Interviewer: The target is a DUF4176 domain-containing protein from Bacillaceae, possibly just one domain of it: MQFNLIPLGSVVKLEGAAKPVVVHGYEQQKYDSKEIYDYISVPFPEGHIRPDYSIFFNREDIEEVLHVGYSTPEDKKLREEADSRLKK

The starting design is this nanobody: QVQLVESGGGSVQAGGSLRLSCAASGVTFFFSIEGWFRQAPGKQREFVAAIKYIRRSTYYADSVKGRFTITRDNAKNTMYLQMDSLKPEDTAVYYCNAVLENKYGPDKEYWGQGTQVTVSS

Predicted starting complex, target first:
Amino acid sequence: MQFNLIPLGSVVKLEGAAKPVVVHGYEQQKYDSKEIYDYISVPFPEGHIRPDYSIFFNREDIEEVLHVGYSTPEDKKLREEADSRLKK
Amino acid sequence: QVQLVESGGGSVQAGGSLRLSCAASGVTFFFSIEGWFRQAPGKQREFVAAIKYIRRSTYYADSVKGRFTITRDNAKNTMYLQMDSLKPEDTAVYYCNAVLENKYGPDKEYWGQGTQVTVSS
């Protein structure tokens, strides 16, 4: 099981869900909420839809990683920094 | 446009069962939360049951726990409410509800037109 944040552009299947999502951000809150989620995403293959629909989830919700996004040392460092804040 | 259509309502004697369906159309994605509310004449609309998209977690009003079961068929994009051990106080118009979560504004909600359930003593 993956414990660390995965790169932007990764595509994952969430437990119980019928369609995959594309990761496009970390450490996010829903409107008017204090709960912080590991990831914010858009549906695959629709992407960004109107109204501004977003899927918030945590690493524990991932059933399968279908595609790992582009990764560099710089991206990894940023993900590790965000992860240290989330794991408190 | 997104449309929610309820079916399966009707009349039944106390102790009987009904299964309500809510089919979603006009959408190629799935809602964050789906559920059922009901409204009896002269009363406010009240929560009955909900199911989340992720993990299919379910939630029930205390008055229906153990008697009602909410489920979802992803292939048909349809939500169901199995209602067993029905009581006269379950008589109401039942509405399906669906929610899209939003980052920068309030959630978007969609409602069906309702289906009548009548339970005779």

Numbering sequentially along each chain, how does it sit?

Designer: All three CDRs take part. In CDR1, F29 lies against target I49 and Y53, and F30 against target A18 and K19. CDR2 and framework N74 meet the target's E15 to K19 loop, with binder I54 and R55 also reaching target D61. CDR3 runs from target Y53 across to the Q28 to Y31 loop. Every structure and outcome here is computed, and none is measured.

Interviewer: What happens in a mutant with T28->Q, F29->I and I54->W?

Designer: It is expected to be a much weaker binder, and the model cannot place it reliably. Binder T28 only grazes the target, but F29 supplies a ring against target I49 and Y53, and I54 fits against target L14 and D61. Tryptophan may be too bulky there, though the mutations cannot be judged separately.

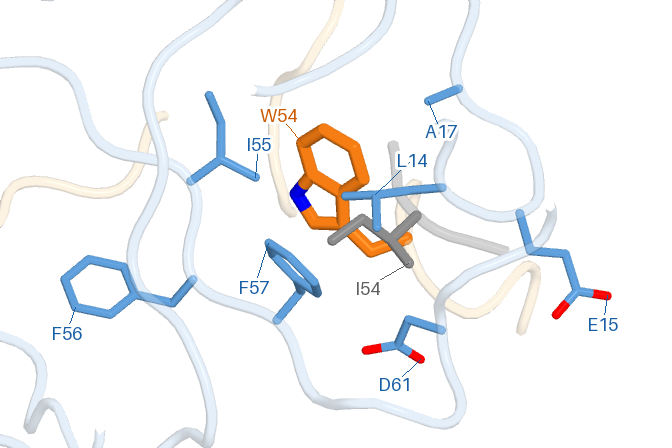
I54->W near target L14, E15 and D61, with the old side chain gray, the new one orange and target residues blue, as in all the close-ups. Dashes in these pictures mark polar contacts in a single prediction; the text counts only contacts that most of the models share.

Interviewer: What about S32->A, E101->D and G105->D?

Designer: The predicted effect is strongly negative, with no dependable pose. Binder E101 forms a salt bridge with target K30, and aspartate keeps the charge but shortens the reach. S32 has no steady contact, and G105 just brushes target Y31. A strained salt bridge is one possible cause.

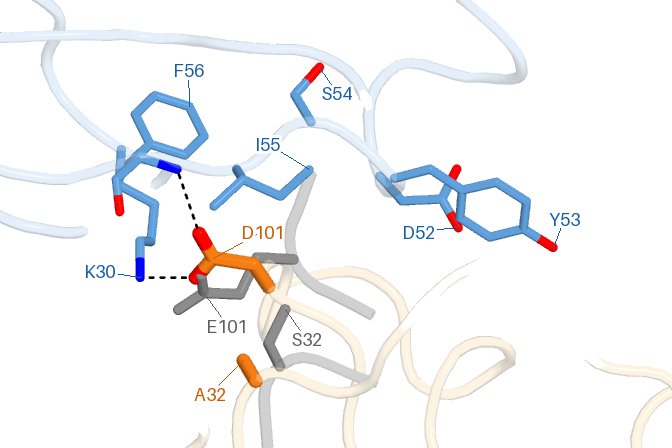
E101->D and S32->A, with target K30, Y53, S54 and F56.

Interviewer: And P106->T alone?

Designer: That is far less likely to bind, by the model. In the incumbent, still the starting design, this CDR3 proline rests against target Y31, while the mutant finds no settled position. Proline rings sit well on aromatic rings and restrain the backbone, and threonine probably gives up both advantages.

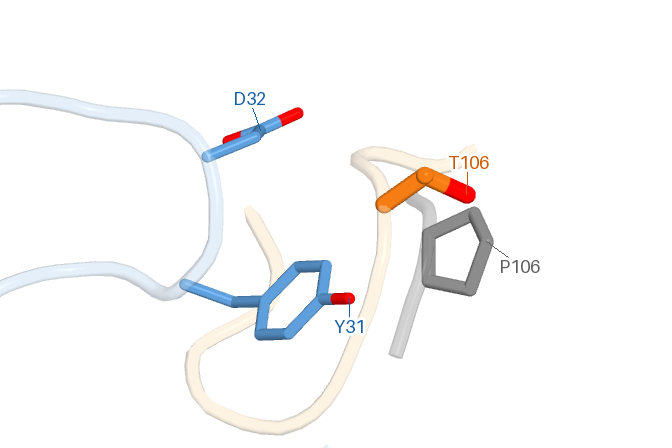
P106->T beside target Y31 and D32.

Interviewer: How do Y53->F and R55->N fare in CDR2?

Designer: The modelled interaction gets much weaker, and the pose becomes uncertain. Binder Y53 hydrogen-bonds to the backbone of target A18 and K19, using a hydroxyl that phenylalanine lacks. Binder R55 forms salt bridges with target E15 and D61, which short, neutral asparagine cannot replace. Either loss could matter.

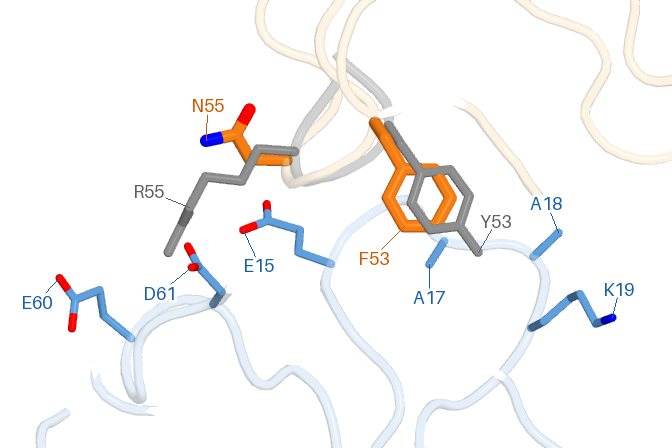
Y53->F and R55->N, with target E15, A18, K19, E60 and D61.

Interviewer: What does L100->P do?

Designer: It is expected to hurt badly. The binder's leucine leans on target Y53, and the mutant has no trustworthy pose. Proline reaches less far and removes a backbone NH, so it may both lose that nonpolar contact and distort the start of CDR3.

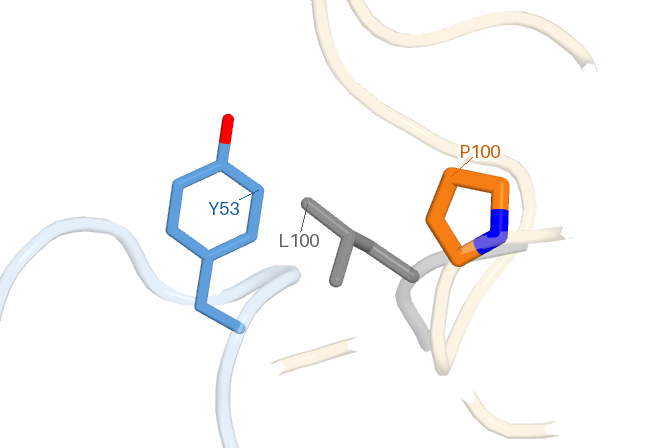
L100->P next to target Y53.

Interviewer: Suppose the mutant carries N102->A, G105->F and Y110->V.

Designer: A far weaker binder is expected, with no clear placement. Binder N102 touches target D52 and pairs backbones with target Y31. Alanine could keep the backbone bond but loses the polar side chain. Phenylalanine adds bulk where G105 hardly meets the target, and Y110 has no steady contact. The cause remains unresolved.

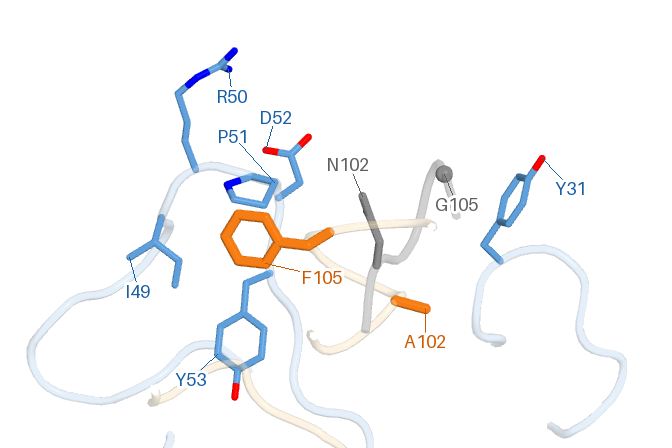
G105->F and N102->A, laid onto the earlier design's pose near target Y31, P51 and D52.

Interviewer: And F30->I, Y53->R and Y104->R together?

Designer: The predicted effect is large and negative, leaving no reliable complex. Binder F30 and Y53 both engage target A18 and K19, while Y104 skims target Y31. Three aromatic rings go at once, and the arginine at 53 could be repelled by target K19, but this mutant isolates none of that.

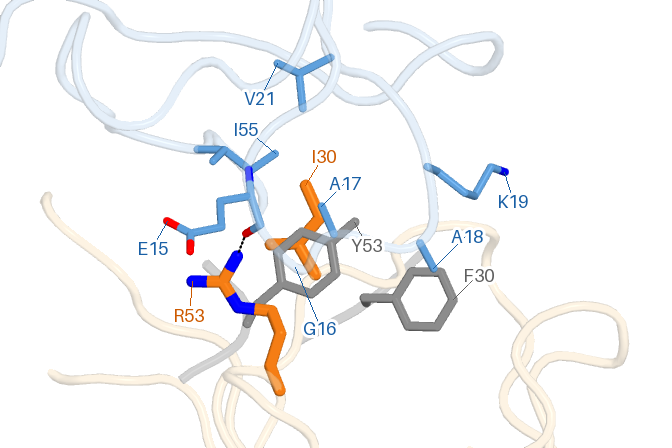
F30->I and Y53->R, with target A17, A18, K19, V21 and I55.

Interviewer: What about just Y104->K?

Designer: By the model, it is much less likely to bind, and its pose is undefined. Binder Y104 has only a glancing contact with target Y31, so the contacts do not explain this. Perhaps the tyrosine supports the shape of CDR3.

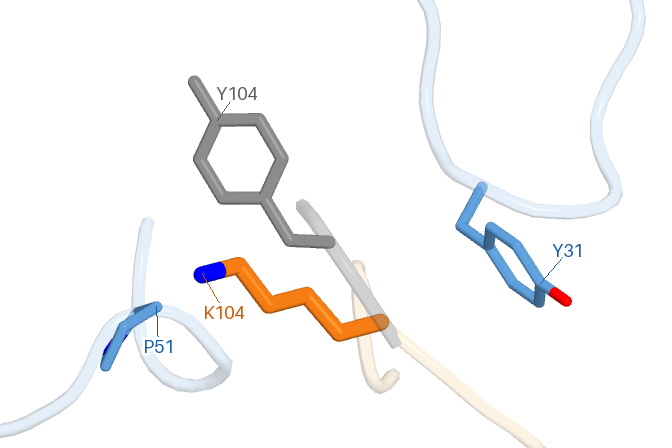
Y104->K near target Y31 and P51.

Interviewer: How about T28->Y, R56->Q and Y110->L?

Designer: The modelled interaction gets weaker, again without a dependable pose. Of these binder residues, only R56 has a firm contact, a hydrogen bond to the backbone of target G16, which shorter glutamine might miss. A large ring replacing T28, near target K19 and E46, could also contribute.

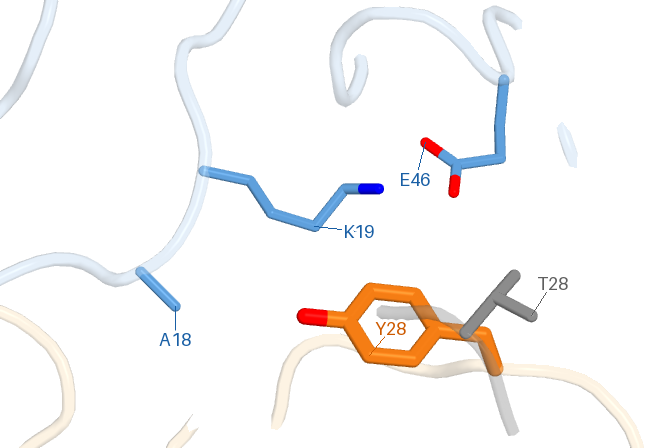
T28->Y beside target A18, K19 and E46.

Interviewer: What does F30->I do on its own?

Designer: This mutant is expected to be a stronger binder, and it becomes the incumbent. Phenylalanine lies against target A18 and K19. Isoleucine gives up A18, keeps K19 and reaches target P43 and I55, while its backbone still hydrogen-bonds to target Y53. Binder T28 also gains contact with target E46. The branched side chain seems to settle into a more hydrophobic spot, so this mutation alone does not account for the earlier triple mutant's result.

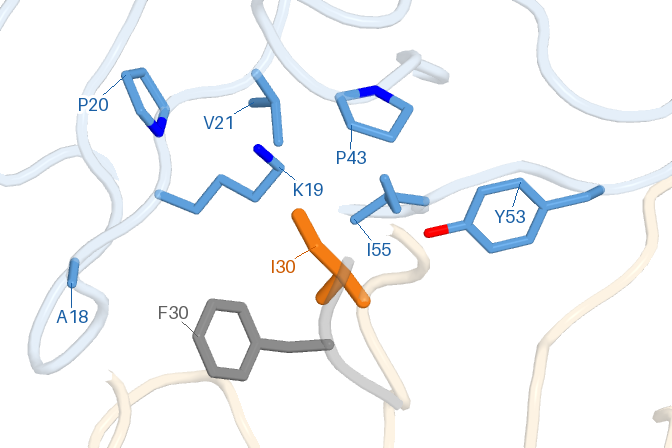
F30->I among target A18, K19, P43, Y53 and I55.

Interviewer: On that background, what about F29->L, Y53->A and G105->R?

Designer: The predicted effect is positive, and all three carry forward. At binder 29, leucine keeps target Y53 but loses I49 and R50, which phenylalanine touches in the I30 design. Alanine at binder 53 drops the hydrogen bond to target K19 and only skims that loop. R105 trades glycine's backbone bond to target D52 for a loose approach to Y31, P51 and D52.

Elsewhere, binder T28 and N102 gain backbone hydrogen bonds with target K19 and Y31 respectively. Binder T28 loses target E46, I30 loses P43, and K103 loses a backbone bond with D52. Smaller side chains may let the loops reseat, but no one mutation can take the credit.

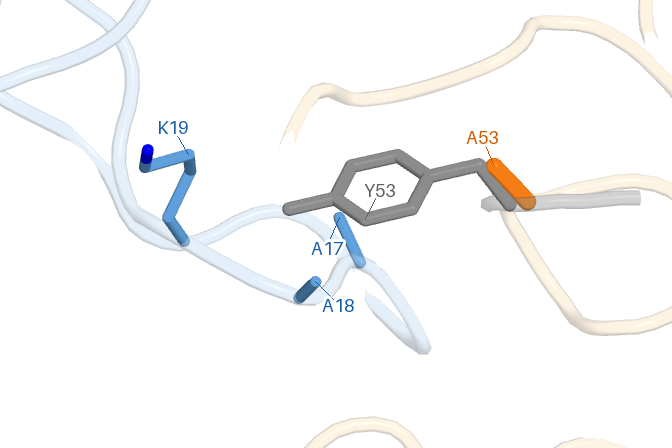
Y53->A beside target A17, A18 and K19.

Interviewer: What if I30->F restores the phenylalanine, along with K103->A?

Designer: The pair is expected to help, and this mutant is the new incumbent. Binder F30 keeps isoleucine's contacts with target K19 and I55 and the backbone bond to target Y53, while adding nonpolar contact with target A17, V21 and Y53. Binder K103 touches target Q28 and I40 and hydrogen-bonds with Q28 and Y31, whereas alanine simply sits against target F56. The ring may fit better now that binder 53 is small, or removing a charge near hydrophobic residues may be what counts.

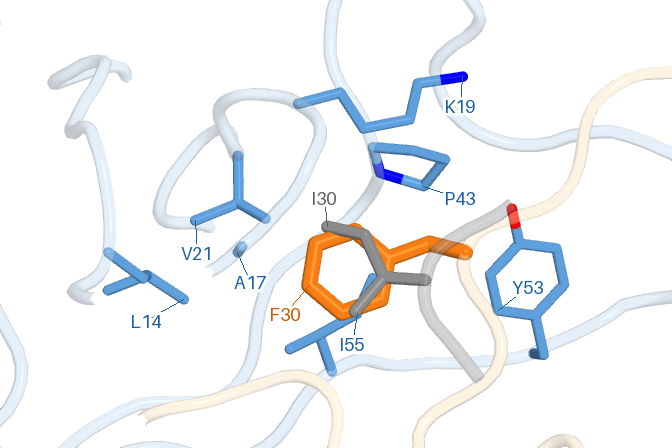
I30->F among target A17, K19, V21, Y53 and I55.

Interviewer: How do T28->E, L29->Y and I54->H compare with that?

Designer: The mutant is much less likely to bind, by the model, and cannot be placed with confidence. Glutamate at binder 28 brings negative charge near target E46, though also near K19. Tyrosine enlarges L29, which nestles against target P51 and Y53. Histidine puts a polar ring where I54 meets target L14. Any of these could be responsible.

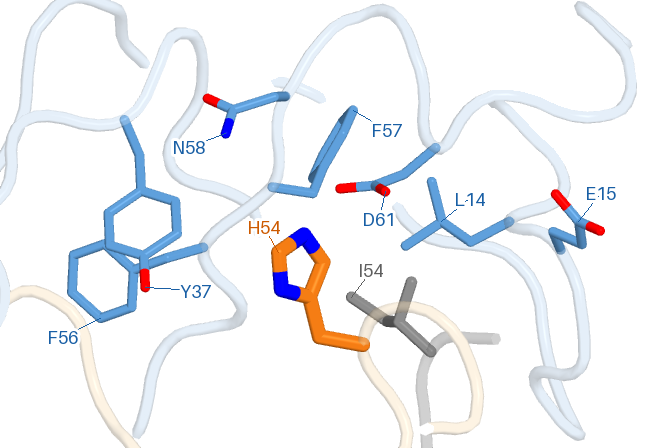
I54->H, laid onto the earlier design's pose near target L14, F56 and D61.

Interviewer: And L100->D?

Designer: The modelled interaction gets far weaker, with no settled pose. In the incumbent, binder L100 covers target P51 and Y53. Aspartate puts a charge against those rings, close to acidic target D52. Together with the proline result, this suggests the position needs a nonpolar side chain with leucine's reach.

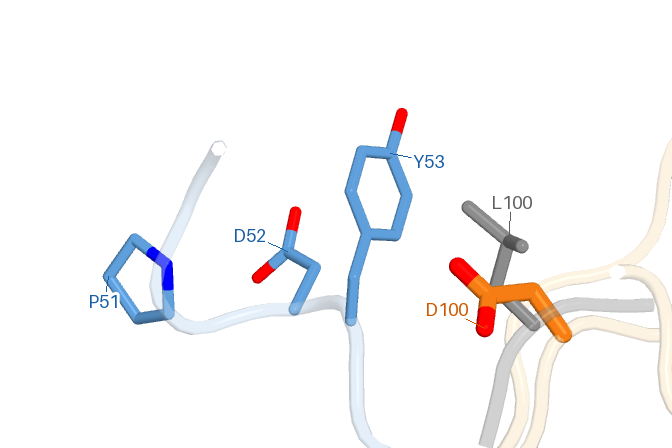
L100->D beside target P51, D52 and Y53.

Interviewer: What comes of L29->F, R55->A and R105->P?

Designer: They are expected to hurt severely, and the pose is unreliable. Alanine removes binder R55's salt bridges with target E15 and D61 and its hydrogen bond to the E60 backbone. Proline removes the salt bridge that binder R105 now makes with target D52. Those losses seem likelier causes than returning to phenylalanine at 29, against target P51 and Y53, though nothing separates them.

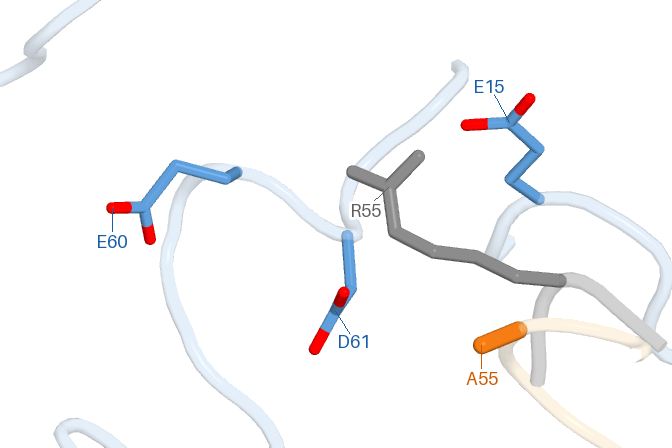
R55->A, laid onto the earlier design's pose by target E15, E60 and D61.

Interviewer: What about F30->T?

Designer: Expect a much weaker binder, with no credible placement. Binder F30 fills the space among target A17, K19, V21, Y53 and I55. Threonine is branched like isoleucine but smaller and polar, so it probably leaves that hydrophobic patch poorly covered.

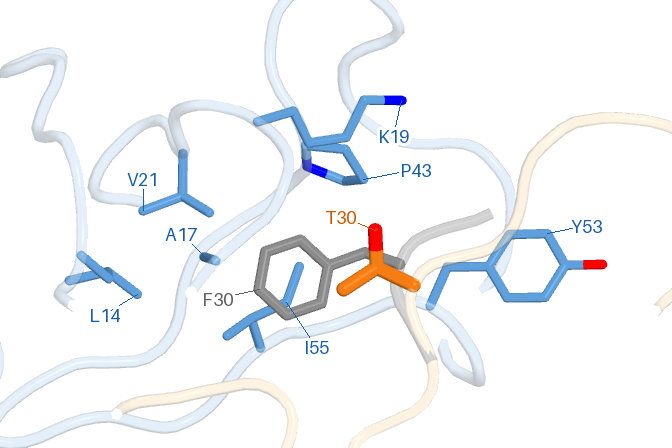
F30->T among target A17, K19, V21, Y53 and I55.

Interviewer: And V27->P with L29->S?

Designer: The predicted effect is heavily negative, and no clear pose emerges. Serine offers little to replace binder L29's nonpolar contact with target P51 and Y53. Binder V27 has no steady target contact, but proline there could bend CDR1.

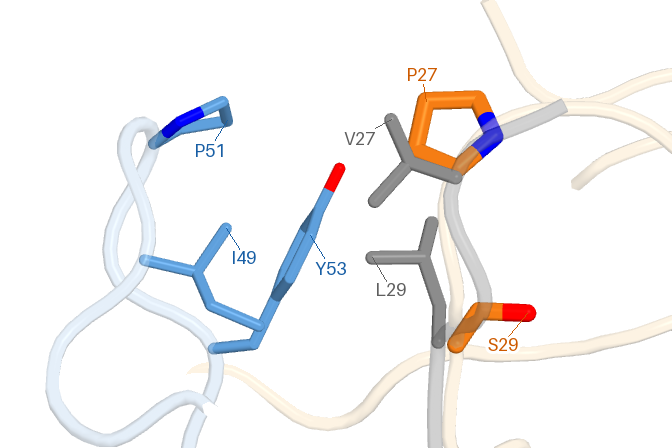
L29->S and V27->P, with target I49, P51 and Y53.

Interviewer: What does P106->F do?

Designer: The modelled interaction gets weaker, so the incumbent stays. Phenylalanine keeps proline's contact with target Y31 and adds target D32, but binder K108 loses its contact with target P51. Since threonine also loses here, proline's hold on the loop's shape may matter more than extra surface.

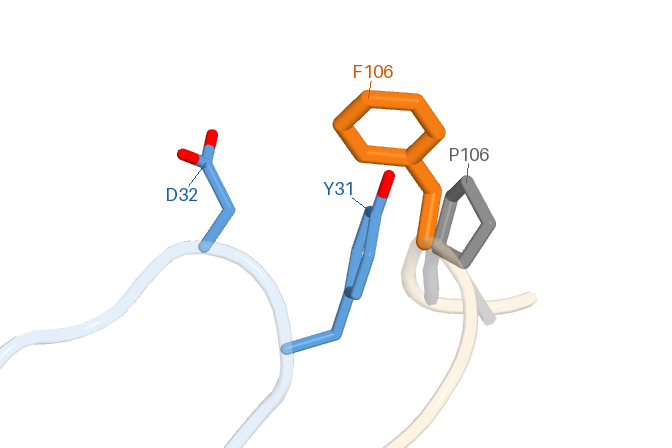
P106->F beside target Y31 and D32.

Interviewer: Which design is best overall?

Designer: The incumbent formed by I30->F and K103->A. It differs from the start by F29->L, Y53->A, K103->A and G105->R, and is expected to be a much stronger binder, with a confidently modelled interface.

Its sequence is: QVQLVESGGGSVQAGGSLRLSCAASGVTLFFSIEGWFRQAPGKQREFVAAIKAIRRSTYYADSVKGRFTITRDNAKNTMYLQMDSLKPEDTAVYYCNAVLENAYRPDKEYWGQGTQVTVSS

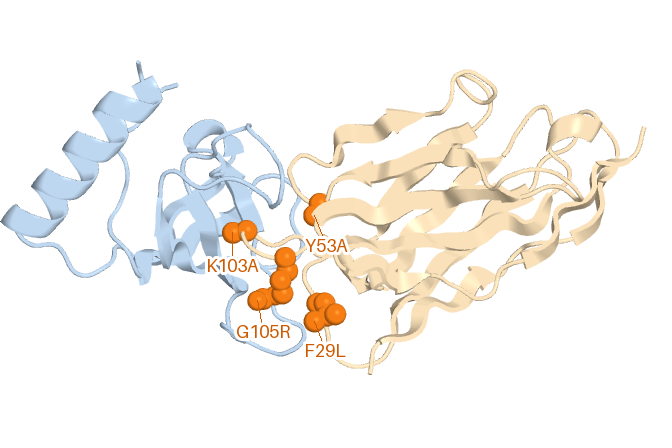
The whole final complex, with the target pale blue, the binder pale orange and side chains that differ from the start as orange spheres.

Interviewer: So what does this target want from a binder?

Designer: The predictions favor hydrophobic cover around target Y53. That means leucine at binder 29 and 100, against target P51 and Y53, and a sizeable nonpolar residue at binder 30, reaching target K19 and I55. Isoleucine beats phenylalanine there in the starting design, while the best design pairs phenylalanine with alanines at binder 53 and 103. Binder I54 covers target L14, and proline is favored at binder 106, against target Y31, with the neighboring binder Y104 retained.

Around these, the favored design matches charges: binder R55 with target E15 and D61, binder E101 with target K30, and binder R105 with target D52. Binder R56, N74 and N102 add hydrogen bonds to the target's backbone. These residues change only in combinations, or not at all, so their individual worth is less certain.

The clearest things to avoid, by the model, are threonine at binder 30, proline or aspartate at 100, lysine at 104, and threonine or phenylalanine at 106.